# Changing a nanobody's interface with a Marinomonas reductase

The target is CDP-6-deoxy-L-threo-D-glycero-4-hexulose-3-dehydrase reductase from Marinomonas, possibly just one domain of it. The binder is a 124-residue nanobody. All structures and binding effects described here are computed, not measured.

Target sequence: MNMNNKRISLQQGTSEKHFPATEESILEVLIAHSVPIKHACQNGTCGICLTPLITGEIDYGSRQPRGLSDKEQAAGYFLPCIAKCKTDIRIGPPKVKVHR

Starting binder: QVQLVESGGGLVQTGDSLRLSCAASGRLFSIATMGWFRQAPGKERELVAAILLIDGDTYYADFAKGRFTISRDNAKNMLYLRMSSLKPEDTAVYYCAAIEAVPYGGTLRNLYYWGQGTQVTVSS

Computed backbone of the complex, before any changes:
Amino acid sequence: MNMNNKRISLQQGTSEKHFPATEESILEVLIAHSVPIKHACQNGTCGICLTPLITGEIDYGSRQPRGLSDKEQAAGYFLPCIAKCKTDIRIGPPKVKVHR
Amino acid sequence: QVQLVESGGGLVQTGDSLRLSCAASGRLFSIATMGWFRQAPGKERELVAAILLIDGDTYYADFAKGRFTISRDNAKNMLYLRMSSLKPEDTAVYYCAAIEAVPYGGTLRNLYYWGQGTQVTVSS
């Protein structure tokens, strides 16, 4: 019965977009609003959905972010595919692991 | 443990520029993000600008884009906010913030370190 009333704010260059959080993962919310985000495993193992968490808190629940290295976590990244909002959050554009 | 000390606030006129500074010290290697927030009387504290320390990417609130610039001097552990074209609605206490990303159980929490704040007042 309870509605999730938390808010996802996405910073993209000169603009900010806002989406209501739902009972689905943050990845599902972004896909539902046509936000470009890479994904594959959707269970936290591959790390392809890597995204900056600028402010706020997320909850992985019982899942393990195995595709998120300690270095990436310490740098402020998270995995939207297994995450739900614990508070209102502000995120940067989804990134891929870049080795260029 | 992180300590943040802001300076540079004051009373200015509409259209003026102002540069805020934040001296950071302490356990800085664990900080993921630094930023500026502001709070006007009776309003919630809101993000002005942030910089992600690993790659230097910057993020701005809509009201700040094109008028405000966040920058960082790594050698001096200083964070700056250059504000131009100031308007009366920019009047607020501006806070420097450092954000540590802390895993705890099944959550990822942000641990905030705040400065004392510096008042910016923009008269018409």

Numbering runs sequentially along each chain, without an antibody numbering scheme. The binder's CDR3 lies along the target loop from G56 to Y60, forming backbone hydrogen bonds. CDR2 rests against target Q11, I54, A75 and Y77, while the framework reaches T14, E16 and R90. Each mutant changes one binder residue in the template, the best design so far.

## 1. I54L

How would a mutant differing only by I54L compare in affinity?

Its predicted affinity is lower. The binder's I54, in CDR2, sits against target A75 and Y77, but leucine yields no reliable pose. The two side chains are the same size, so the position of the branch may matter. The template keeps isoleucine.

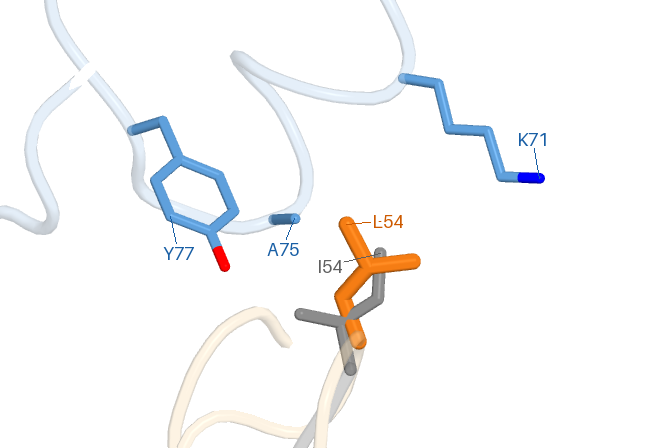
Binder change I54L, with the old side chain gray, the new one orange, and target K71, A75 and Y77 blue. Dashes in these pictures mark polar contacts in a single prediction; the discussion ignores those that don't recur across predictions.

## 2. N110Q

Would N110Q, in CDR3, disrupt binding?

No, it is predicted to enhance binding. Asparagine hydrogen-bonds to the backbone of target G56. Glutamine keeps that bond, adds one to the backbone of target I54 and leans on T55. Its extra reach probably outweighs the loss of a hydrogen bond between binder D55 and target Y77. N110Q enters the template.

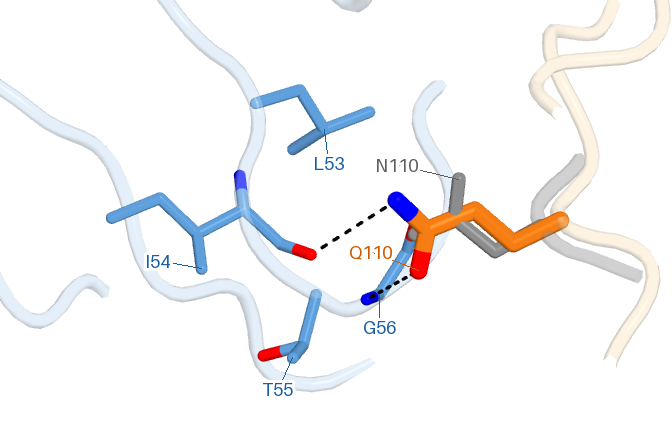
N110Q beside target L53, I54, T55 and G56.

## 3. G106S

Is G106S tolerated without loss of affinity?

Yes, and computed affinity even improves. This CDR3 glycine forms a backbone hydrogen bond with target Y60. Serine preserves it, touches target G61 and hydrogen-bonds to D59, whose carboxylate is a natural partner for a hydroxyl. Binder L47 also meets target T55. G106S is carried forward.

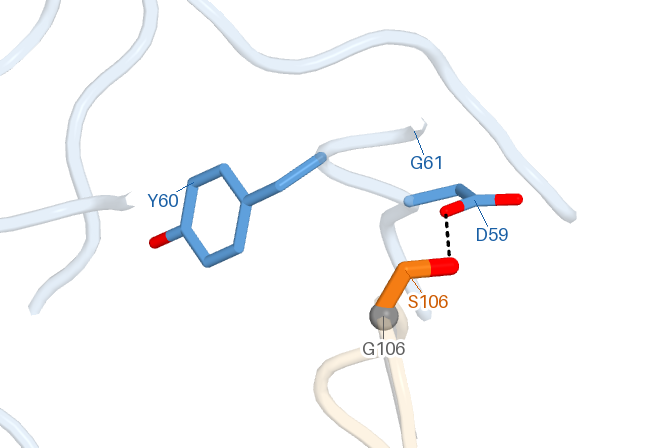
G106S beside target D59, Y60 and G61.

## 4. I99V

Suppose the template carries I99V. How does its affinity compare?

Predicted affinity is roughly unchanged. Binder I99, in CDR3, only grazes target I54, and the shorter valine makes no lasting contact. There seems to be little to lose here, and the template stays as it is.

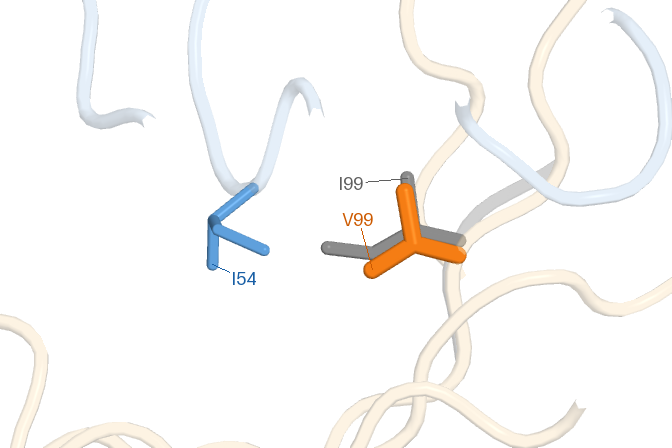
I99V near target I54.

## 5. I54M

Would I54M disrupt binding?

No, modelled binding looks undisturbed. Methionine keeps isoleucine's contact with target A75 and trades Y77 for K71, while binder D55 regains its hydrogen bond to Y77. A flexible, unbranched chain may adapt where leucine cannot. The change is not adopted.

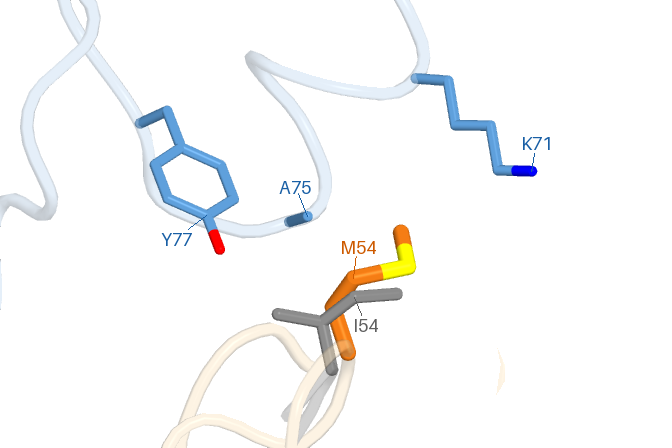
I54M beside target K71, A75 and Y77.

## 6. L108W

Is L108W tolerated without loss of affinity?

No, predicted affinity falls sharply. Binder L108, in CDR3, forms a backbone hydrogen bond with target I58 and nestles against I58 and Q73. Tryptophan retains all this and also reaches target Y60, G76 and Y77. The wider contact does not explain the loss, though the bulky ring may crowd the site. Leucine stays.

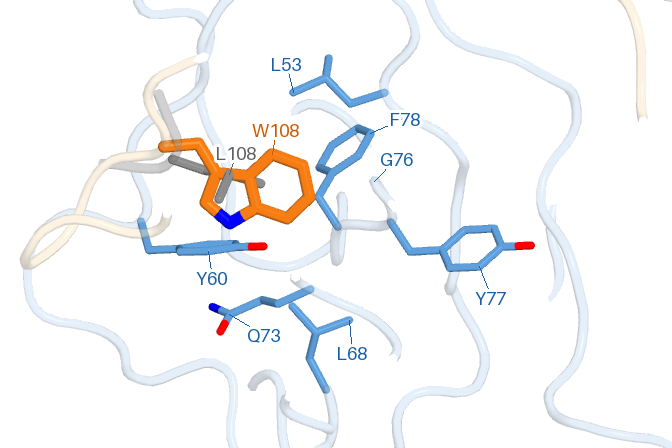
L108W among target L53, Y60, Q73, G76, Y77 and F78.

## 7. T107N

How would affinity compare with T107N as the only change?

It is expected to be comparable. This CDR3 threonine lies against target D59 and K86. Asparagine keeps D59, leaves K86 and hydrogen-bonds to E57, apparently an even exchange on this charged surface. The template keeps threonine.

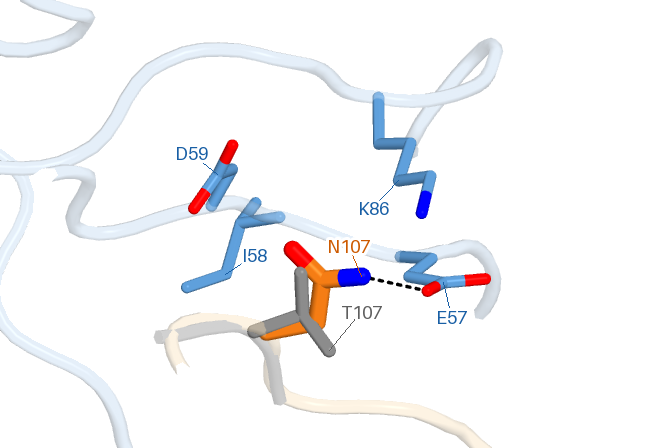
T107N beside target E57, I58, D59 and K86.

## 8. A101P

Would A101P disrupt binding?

No, predicted binding strengthens. The CDR3 alanine scarcely reaches target Q73, whereas proline settles against A74 in the same helix. Its ring may also steady the loop, compensating for the contacts that binder L47 and Q110 lose with target T55. A101P joins N110Q/G106S in the template.

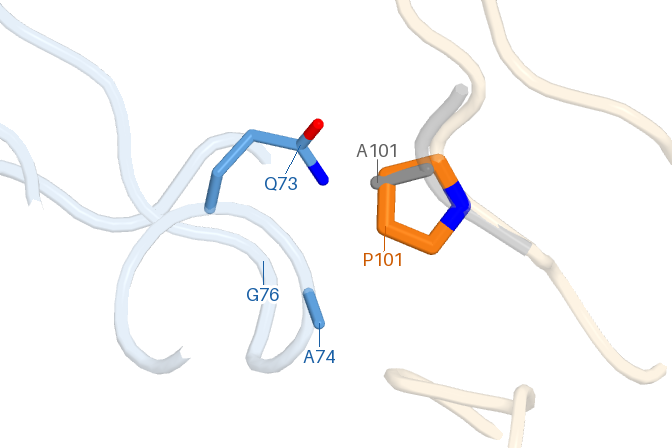
A101P beside target Q73, A74 and G76.

## 9. P103N

Can the binder take P103N without losing affinity?

Yes, computed affinity is about the same. The CDR3 proline rests on target Q73, and asparagine hydrogen-bonds to it instead, while binder T107 loses touch with target D59. A glutamine offers both a surface to pack against and a polar tip, so either partner may suit it. Proline is retained.

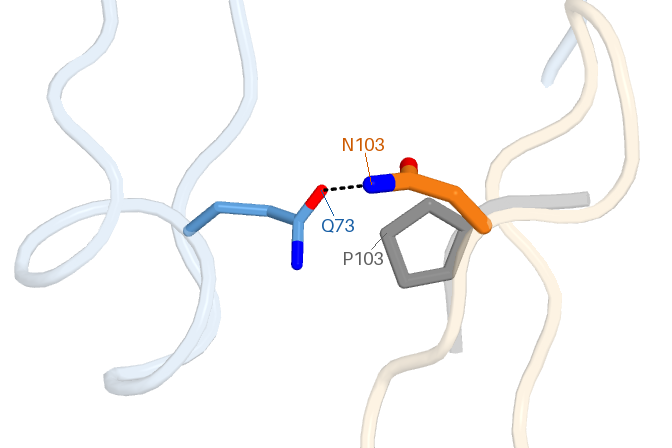
P103N beside target Q73.

## 10. Y59F

Imagine the template with Y59F. How would its affinity compare?

The prediction is for similar affinity. Binder Y59, in CDR2, lies against target Q11, I54 and G92, and phenylalanine does likewise. The hydroxyl therefore appears dispensable. The template is unchanged.

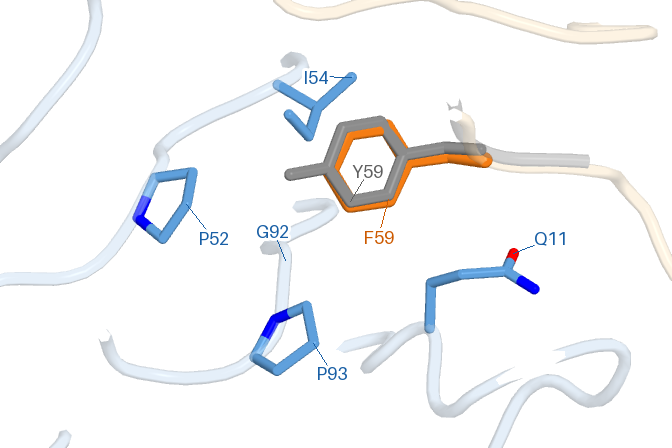
Y59F among target Q11, P52, I54, G92 and P93.

## 11. L108K

Would L108K disrupt binding?

Yes, predicted binding is severely disrupted. Leucine fits against target I58 and Q73, whereas lysine gives no dependable pose from which to read contacts. A charge is probably costly in this largely nonpolar site. Together with tryptophan, this suggests that both size and hydrophobicity matter. Leucine remains.

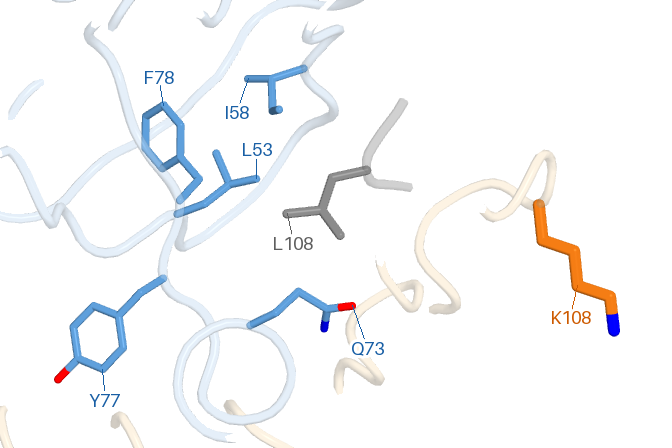
L108K laid onto the template's pose, among target L53, I58, Q73, Y77 and F78.

## 12. T107N with P101 present

Is T107N tolerated now that the template contains A101P?

Yes, with predicted affinity unchanged. This time asparagine simply lies against target D59 and K86, as threonine does. Its earlier hydrogen bond to E57 is absent, so that bond seems unimportant. The change is not kept.

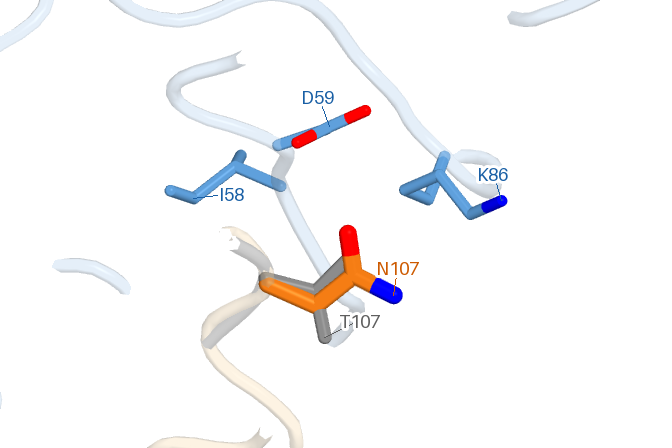
T107N beside target I58, D59 and K86.

## 13. Y59L

How would a mutant with Y59L compare in affinity?

Its computed affinity is much lower. Leucine still meets target Q11 and I54 but, unlike tyrosine, misses G92. Contacts shift elsewhere too: binder A32 leaves target A75, binder L52 leaves Y77, and binder Q110 loses its hydrogen bond to G56, although some new packing appears. Since phenylalanine is tolerated, a broad aromatic ring probably helps seat the binder. Tyrosine stays.

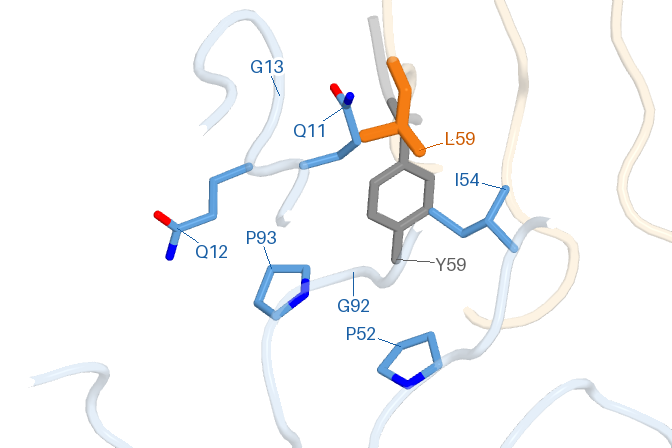
Y59L among target Q11, P52, I54, G92 and P93.

## 14. P101I

Would P101I disrupt binding?

Yes, modelled binding weakens. Isoleucine gives up proline's contact with target A74 and only brushes Q73 and G76. Binder L108 and Q110 gain contacts, evidently without making up the difference. As with alanine, the loop may miss proline's shape and rigidity. The template keeps P101.

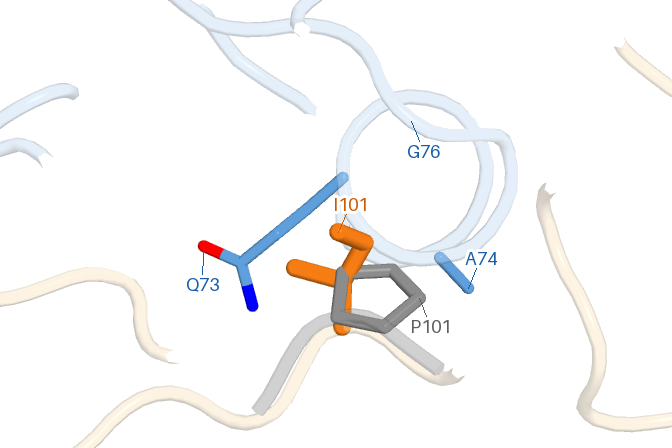
P101I beside target Q73, A74 and G76.

## 15. T107Y

Is T107Y tolerated without loss of affinity?

Yes, expected affinity holds steady. Tyrosine lies against target D59 and K86, just as threonine does. That both asparagine and a large ring fit suggests an open, undemanding position. Threonine is retained.

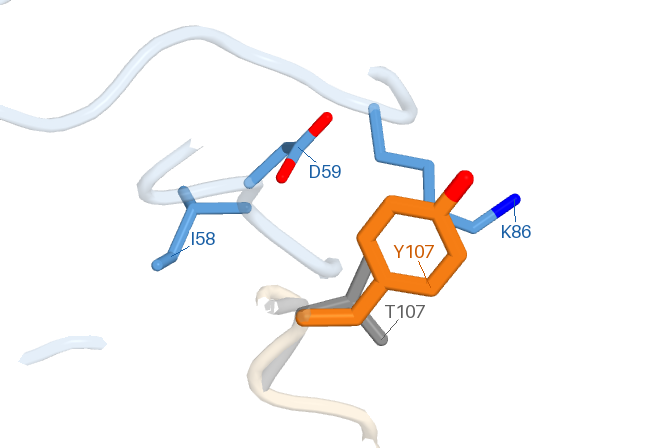
T107Y beside target I58, D59 and K86.

## 16. R109H

If only R109H is introduced, how does affinity compare?

Predicted affinity is roughly the same. The CDR3 arginine rests against target E57 without a salt bridge, which may be why its charge is expendable. Histidine keeps the contact and adds a hydrogen bond. Elsewhere, binder K65 meets target Q11 and binder T107 leaves D59. The change is not adopted.

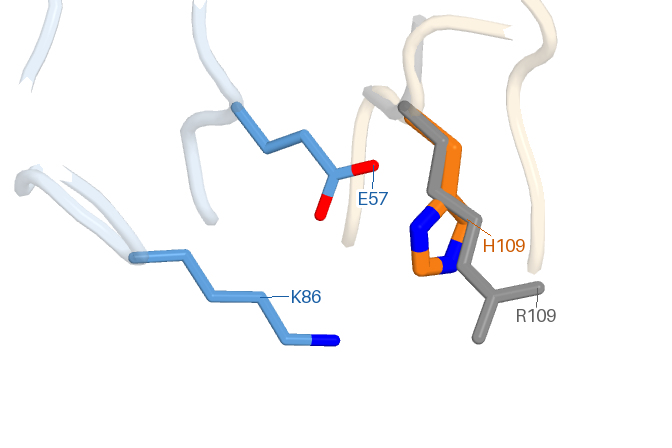
R109H beside target E57 and K86.

## What does this target want from a binder?

The best design carries A101P/G106S/N110Q, all in CDR3. It is predicted to bind far better than the start, with moderate confidence in the modelled interface.

Final binder: QVQLVESGGGLVQTGDSLRLSCAASGRLFSIATMGWFRQAPGKERELVAAILLIDGDTYYADFAKGRFTISRDNAKNMLYLRMSSLKPEDTAVYYCAAIEPVPYGSTLRQLYYWGQGTQVTVSS

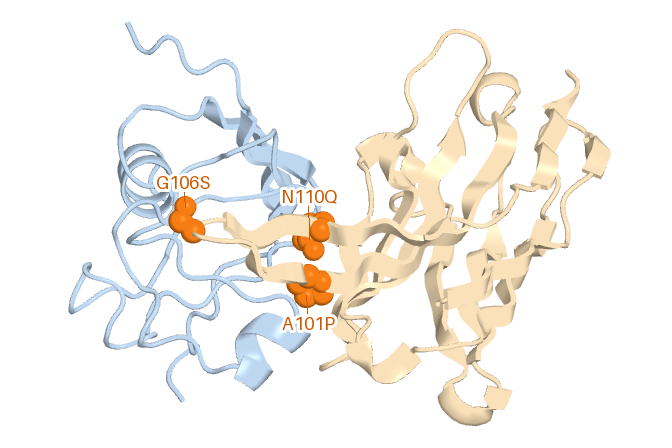
The whole final complex, with the target pale blue, the binder pale orange and the side chains that differ from the start as orange spheres.

The predictions favor a CDR3 that follows the target's G56 to Y60 loop through backbone hydrogen bonds. Along it, they favor serine at binder position 106 to engage target D59, leucine at 108 against I58 and Q73, and glutamine at 110 to reach the loop's backbone. Proline at 101 suits the helix at target A74.

In CDR2, they favor an aromatic ring at binder position 59, spanning target Q11, I54 and G92, and isoleucine or methionine at binder position 54, against target A75. Binder positions 99, 103, 107 and 109 accept the alternatives tried, with no predicted gain.

The predictions argue most strongly against tryptophan or lysine at binder position 108 and leucine at 59, and also against leucine at 54 and replacing proline with isoleucine at 101. On this surface, a well-fitting shape appears to matter more than added contacts alone.